Mutating a minibinder against a fungal cupin domain

The target is a cupin type-2 domain-containing protein from Tremellomycetes.

Target sequence: MSTPEPASRYITGHDQEGRAVFQFEGPIEYTSIREKSGRDALFGVAWKNDGFPVDNQIDIDQAVKGGPIHNEKGTIVRIVEFPPQSSSPAHRTVSLDYGIMVSGIVHLELEDGDERRLVPGDIAVQRGTVHTWHNRTDEYARMVFVLVAAKPVIINGQALGDNWE

Starting binder sequence: GLKSKEEFAVALAELEKELKEREPELTQKEFVEIIEKFGEENGLDLTAGQLMMLMNSPIDKVIKKLNKIHDKALAQ

Here is the predicted structure of the unmutated complex.
Amino acid sequence: MSTPEPASRYITGHDQEGRAVFQFEGPIEYTSIREKSGRDALFGVAWKNDGFPVDNQIDIDQAVKGGPIHNEKGTIVRIVEFPPQSSSPAHRTVSLDYGIMVSGIVHLELEDGDERRLVPGDIAVQRGTVHTWHNRTDEYARMVFVLVAAKPVIINGQALGDNWE
Amino acid sequence: GLKSKEEFAVALAELEKELKEREPELTQKEFVEIIEKFGEENGLDLTAGQLMMLMNSPIDKVIKKLNKIHDKALAQ
Repeated sequence: MSTPEPASRYITGHDQEGRAVFQFEGPIEYTSIREKSGRDALFGVAWKNDGFPVDNQIDIDQAVKGGPIHNEKGTIVRIVEFPPQSSSPAHRTVSLDYGIMVSGIVHLELEDGDERRLVPGDIAVQRGTVHTWHNRTDEYARMVFVLVAAKPVIINGQALGDNWE
Repeated sequence: GLKSKEEFAVALAELEKELKEREPELTQKEFVEIIEKFGEENGLDLTAGQLMMLMNSPIDKVIKKLNKIHDKALAQ
């Protein structure tokens, strides 16, 4: 089973005269993490910004530089290639996550085995919930995520943070 | 092999310095490679899940999480 070809990104900006141009573009560089199965989970970042409102005059490709990619004050557009017969770790991020199903089939599992199947075109909106992604097929599955920094959910005076125990 | 608490504290301080100095120019891929190598050199067997969490964390949290992982390994 071959790894998928990376998606491309097209990031616009302005030249010195204020004209719209393509500023950064090309295939998204994946970070590979080898899972126990021997297959690579692949992670790419199409764009990242810090702060709201967004400052479209910052002329740095933050998807490429800045070390670890984290979302404490802005948004991240991320692509994930889920290897065949894989499961993500169960985790929470303190964010609003828009997950767009692009190709393949995955299941989104919440608590106590409560899960839903996603097919291409489906959208998962995660509001700071602990979750696991499953790819139970023999093919790579692709999702695109837009993560928006969010306030933590507070239950009985306690914040539900980015660790789940 | 697994480093003592004192040896690891020195290694962790060196890692933090390197990451902070290089952060403006590092890619996420390079960041993961540095962390994987650090684990290997200090006797930590970092899981795929731990690497995924670390690559999405600011450097301060990476350092704290690595120290906790090492503390747990020492307790075994």

All structures here were modelled, and the binding outcomes are predictions drawn from those models rather than measurements.

The first mutant combined Glu23Gln and Asn56Arg, and its predicted recognition of the target improved over the starting design. Gln23 kept a backbone hydrogen bond to target Gly66 and added another through its side chain. Arg56 traded a hydrogen bond with target Arg78 for packing against it, despite their like charges. Binder Met53 also settled against target Pro89 and His91, and Leu54 against target Trp164, so broader packing may have outweighed the repulsion. This mutant became the reference, the best design so far and the parent for further mutations.

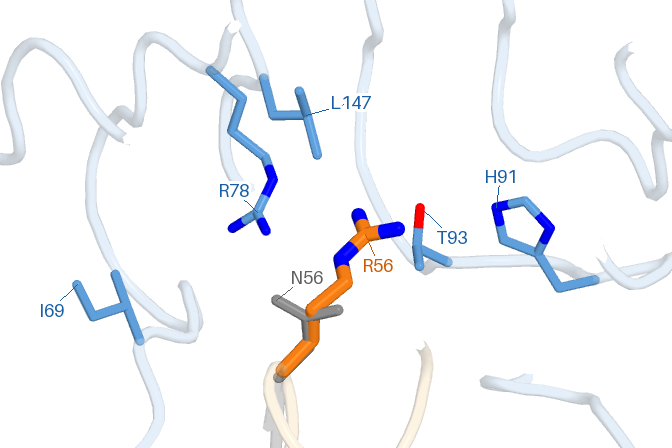
Asn56Arg near target Arg78 and His91, with the old side chain gray, the new one orange and target residues blue. In every panel, a dashed line is a polar contact in that particular model; the discussion ignores those that don't recur across predictions.

Glu25Arg with Ala48Gly was predicted to come out far behind the reference. In the reference, Glu25 in helix 1 formed a salt bridge with target Lys65, and Ala48 in helix 3 rested on target Glu35. Arginine reverses the charge and glycine tends to loosen helices, but the mutant could not be placed reliably enough to check either explanation.

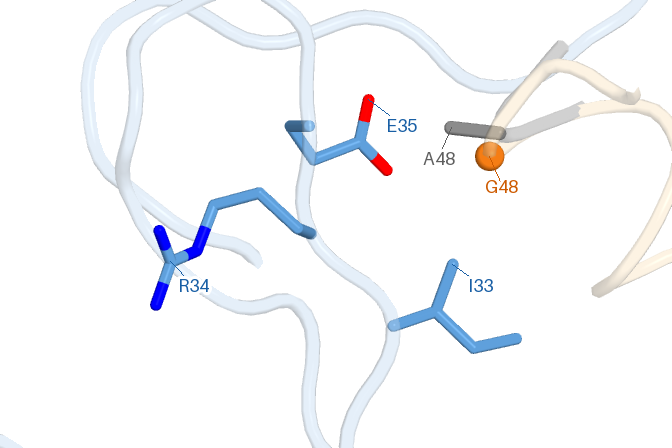
Ala48Gly beside target Ile33, Arg34 and Glu35.

Under Glu25Tyr and Leu26Ala, the modelled interface became much weaker. Tyr25 only grazed target Lys65, giving up the salt bridge. Loop residue 26, whose backbone had hydrogen-bonded to target Gly66 and Gly67, held only Gly67. Either change could have loosened the grip on this target loop.

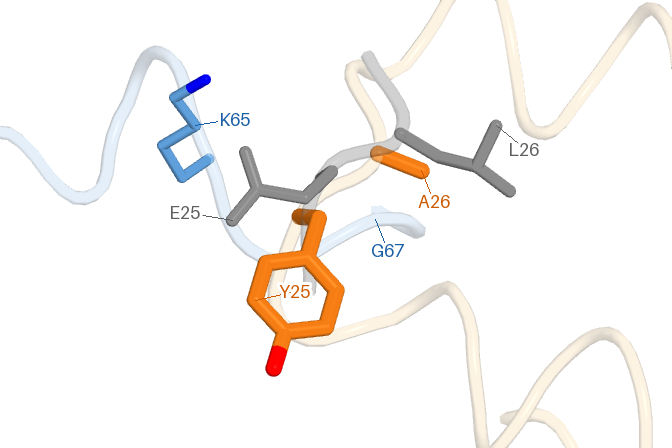
Leu26Ala and Glu25Tyr near target Lys65 and Gly67.

Val32Ala and Met53Glu brought a large decline in predicted binding. Ala32 in helix 2 still touched target Thr31. Glu53 kept contact with target Trp164 but lost Pro89 and His91, and put a negative charge near target Asp162, a plausible source of repulsion. The binder shifted, and its Gln23 left target Gly66.

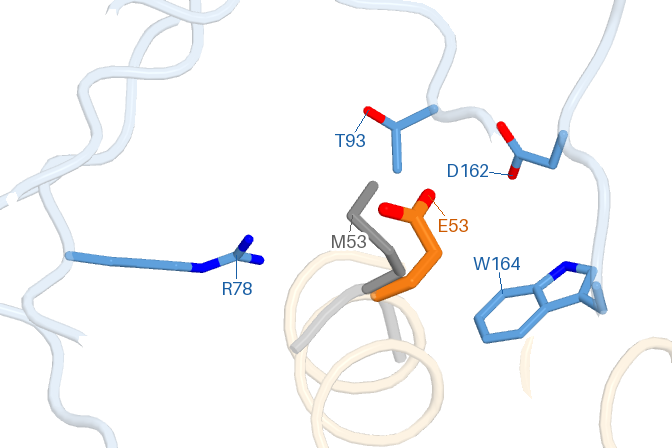
Met53Glu near target Asp162 and Trp164, with the old binder laid onto the new pose.

With Gly49Ala and Leu54Phe, both in helix 3, predicted recognition was poorer than in the reference. Ala49 made fuller contact with target Pro89, and Phe54 lay on target Trp164 as leucine had. Elsewhere, binder Ile59 lost target Pro68, and binder Lys65 lost its hydrogen bond to the Trp164 backbone. The added bulk may have disturbed these helix 4 contacts.

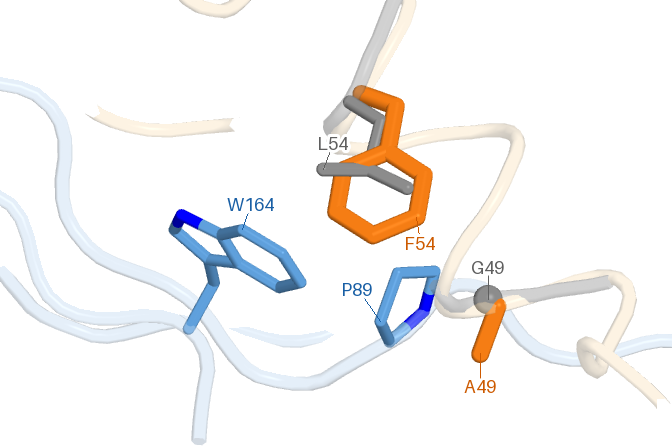
Leu54Phe and Gly49Ala with target Trp164 and Pro89.

Thr27Phe with Lys68Met was expected to fall well behind the reference. Loop residue Thr27 had only brushed the target, whereas Phe27 packed against target Lys65, but binder Gln23 lost its hold on target Gly66. Position 68 made no lasting contact in either form. The new ring may have displaced a more useful backbone pairing.

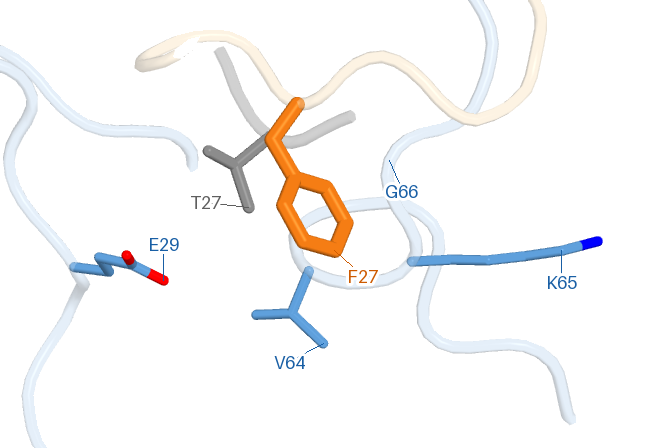
Thr27Phe among target Glu29, Val64, Lys65 and Gly66.

Gln28Val and Ala48Trp made the computed interface far weaker, leaving no dependable model of the complex. Gln28 in helix 2 had lain against target Ile69, and Ala48 against target Glu35. Tryptophan may be too large for an alanine's place, though the shortening at 28 could matter as much.

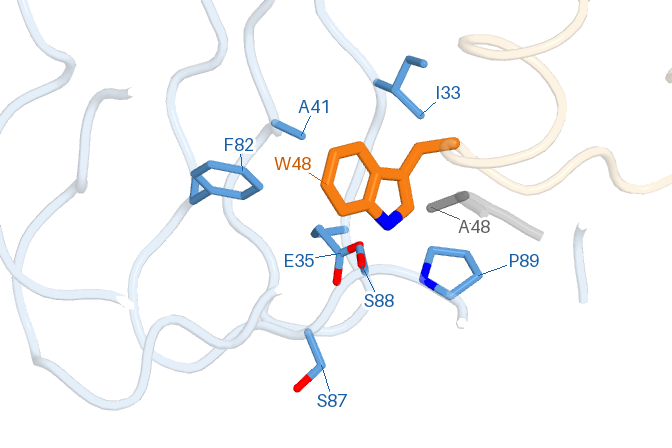
Ala48Trp near target Ile33, Glu35 and Pro89.

For Leu26Phe with Lys65Glu, the prediction was a decline in binding. Phe26 preserved the backbone bonds to target Gly66 and Gly67. Binder Lys65 had packed on target Trp164 and hydrogen-bonded to its backbone, and glutamate, which cannot donate that bond, kept neither contact. Binder Met53 also slipped off target Pro89 and His91.

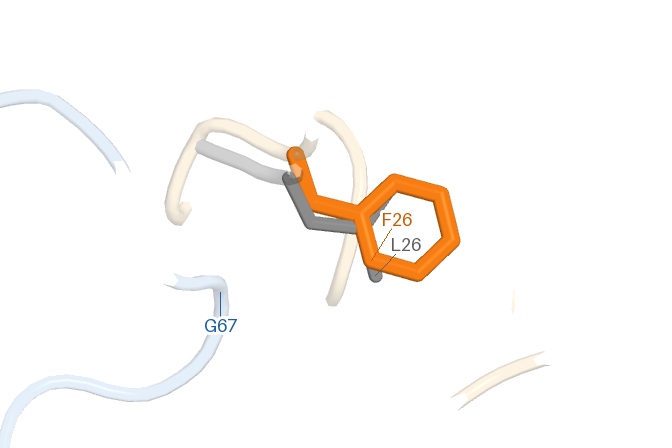
Leu26Phe beside target Gly67.

In the mutant carrying Lys29Met and Arg56Tyr, predicted recognition improved over the reference. Lys29 in helix 2 had made a backbone hydrogen bond to target Thr31, while Met29 packed along Thr31 and Ser32. Tyr56 stayed against target Arg78 without the like charge, and aromatic rings generally pair well with arginine. Binder Gln28 also gained packing on target Thr31 and Pro68 and a hydrogen bond to the Ile69 backbone. Both mutations were carried forward in the new reference, and neither could be credited alone.

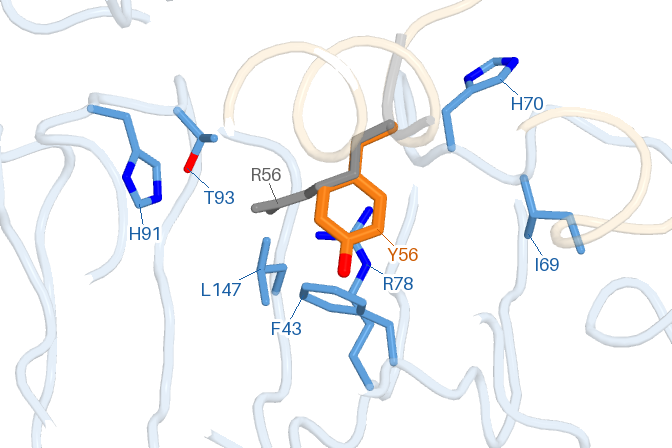
Arg56Tyr near target Phe43, Arg78 and His91.

Leu26Asp with Phe31Leu came out far behind the new reference in the prediction. Asp26 lost the backbone bonds to target Gly66 and Gly67, and Leu31 in helix 2 lost the phenylalanine's contact with target Pro68. Binder Gln23 let go too, so the hold on this target loop largely came undone.

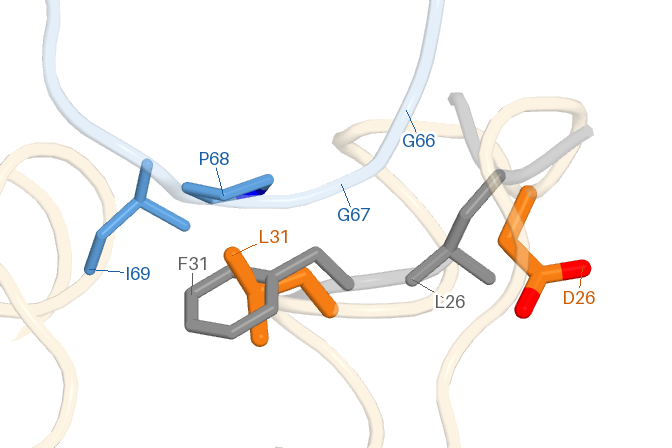
Leu26Asp and Phe31Leu along target Gly66 to Ile69.

Under Gln28Asn and Tyr56Ser, the interface was predicted to weaken sharply. The shorter Asn28 kept target Thr31 but no longer reached Pro68 or Ile69. The binder shifted, and Ser56 lay along target Gly67 to Ile69, away from Arg78. These new contacts apparently could not replace those made by the longer side chains.

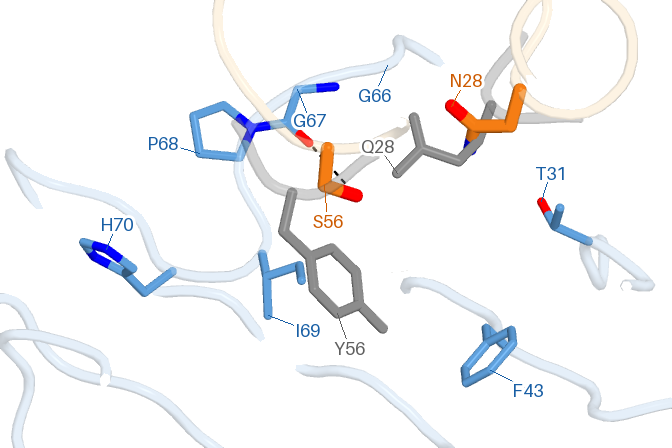
Gln28Asn and Tyr56Ser with target Thr31, Gly67, Pro68 and Ile69.

Gln28Glu and Met29Arg produced a steep drop in computed binding. Arg29 gained a salt bridge with target Glu29, but Glu28 lost target Pro68 and Ile69. Glutamate has glutamine's shape without its amide hydrogen-bond donor, which may explain the lost bond to the Ile69 backbone.

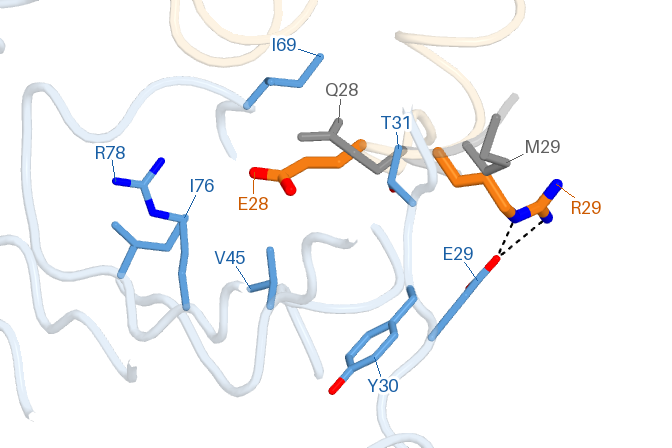
Gln28Glu and Met29Arg near target Glu29, Thr31, Ile69 and Arg78.

With Leu26Glu and Leu51Met, predicted recognition was much poorer than in the reference. Glu26 retained the backbone bonds to target Gly66 and Gly67, and Met51 in helix 3 still packed on target Ile33. Binder Gln23 lost target Gly66, but the contacts at the mutated positions did not explain the decline.

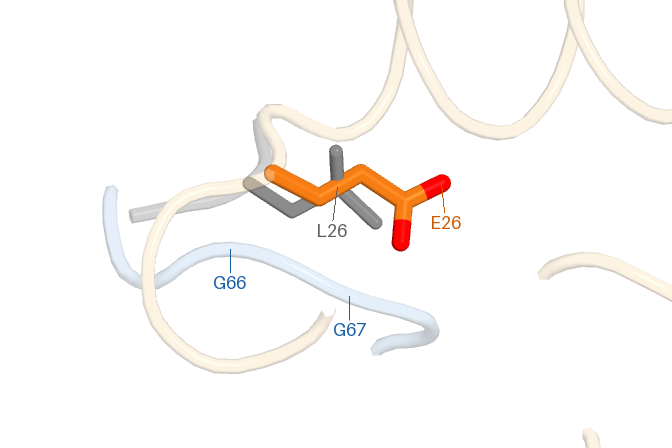
Leu26Glu beside target Gly66 and Gly67.

Gln28Glu paired with Met29Phe was expected to trail the reference by a wide margin. The binder shifted, Glu28 formed a salt bridge with target Arg78, and Phe29 scarcely reached target Thr31. Both Glu28 mutants thus gained a salt bridge while losing position 28's hold on target Pro68 and Ile69, which suggests that hold mattered more.

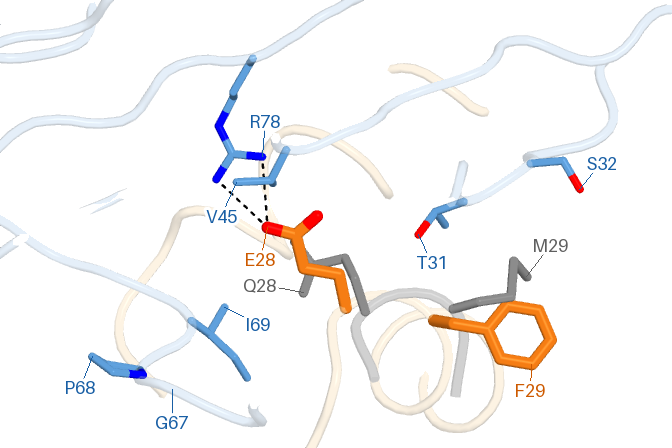
Gln28Glu and Met29Phe with target Thr31, Pro68, Ile69 and Arg78.

Phe31Trp and Met53Ala left the modelled interface much weaker. Trp31 covered target Gly67 as well as Pro68, but binder Gln28 and Ile59 both lost Pro68, perhaps crowded out by the larger ring. Ala53 still touched target Trp164 but no longer reached His91.

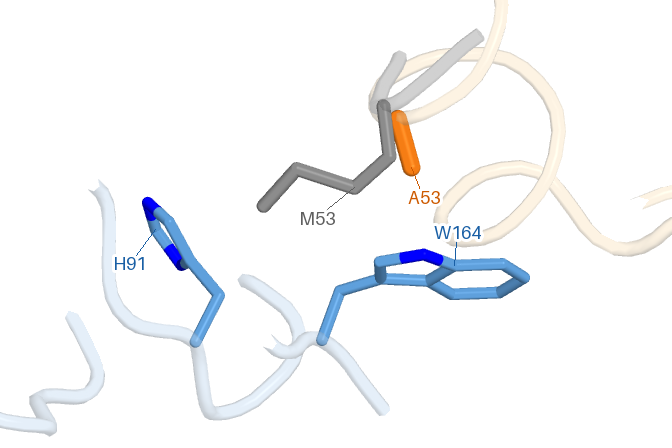
Met53Ala beside target His91 and Trp164.

Val32Glu with Pro58Ile caused a large predicted decline, and the complex could not be modelled with confidence. Val32 had packed on target Thr31, and loop residue Pro58 on target His70 and Glu72. A charge at a packing site or the loss of proline's rigidity could each have been responsible.

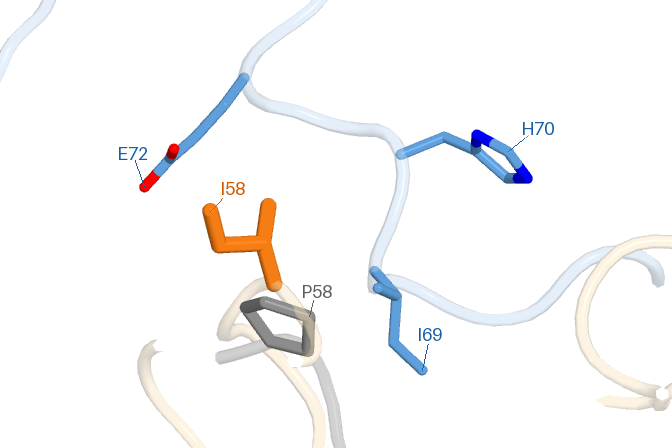
Pro58Ile near target Ile69, His70 and Glu72.

With Phe31Leu and Met52Ser, predicted recognition was far poorer than in the reference. This time Leu31 did contact target Gly67 and Pro68, yet binder Gln23 and Leu26 lost backbone bonds to that loop. The small, polar Ser52 in helix 3 kept target Phe43 but lost Pro89, probably leaving that nonpolar surface less well covered.

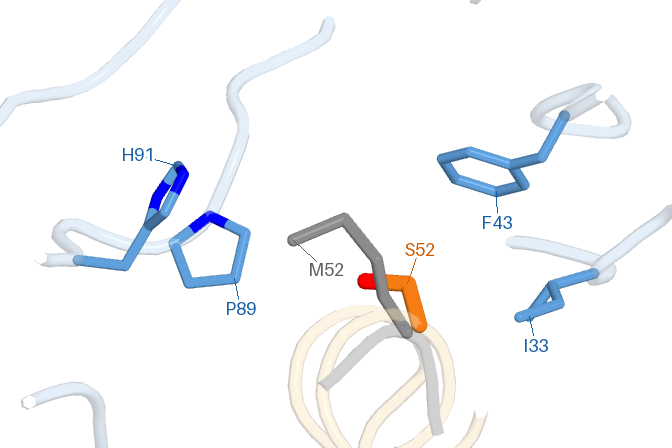
Met52Ser near target Ile33, Phe43, Pro89 and His91.

The best design overall carried Glu23Gln, Lys29Met and Asn56Tyr, the tyrosine having arrived by way of arginine. It was predicted to bind far better than the starting design, with a confidently modelled interface.

Final binder sequence: GLKSKEEFAVALAELEKELKERQPELTQMEFVEIIEKFGEENGLDLTAGQLMMLMYSPIDKVIKKLNKIHDKALAQ

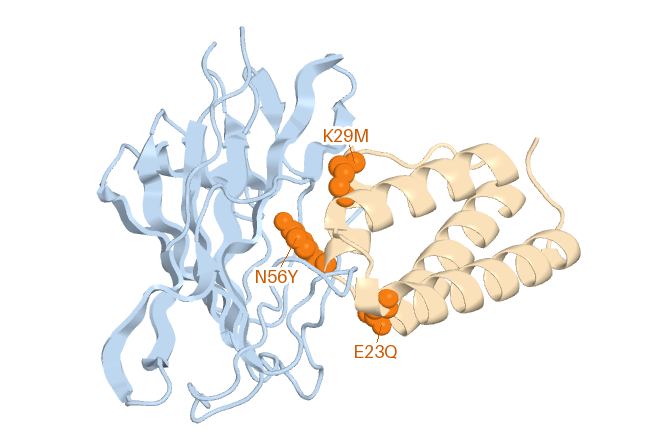
The whole final complex, with the target pale blue, the binder pale orange and side chains that differ from the start as orange spheres.

The predictions favored, above all, a close grip on the target loop from Gly66 to Ile69. Binder Gln23 and Leu26 paired with its backbone, Phe31 and Ile59 covered Pro68, and the neutral amide of Gln28 reached the Ile69 backbone. Many of the large declines loosened this grip, even when the mutations lay elsewhere.

They also favored nonpolar side chains over the neighboring target surface: binder Met29 and Val32 on Thr31, Leu51 and Met55 on Ile33, Met52 on Phe43 and Pro89, and Met53 on His91 and Trp164. A large, uncharged residue, binder Tyr56, suited target Arg78. The best design also kept binder Ala48 on target Glu35, Pro58 on His70, Lys61 in a salt bridge with Glu72, and Lys65 on Trp164.

Because mutations came in pairs, the cautions for single positions remain inferences. The predictions argued against acidic residues at binder positions 26, 28, 32, 53 and 65, giving up Glu25, shortening 28, 52, 53 or 56, and resizing Phe31 or Ala48. A new salt bridge or extra ring did not appear to repay a weaker hold on the target's glycine loop.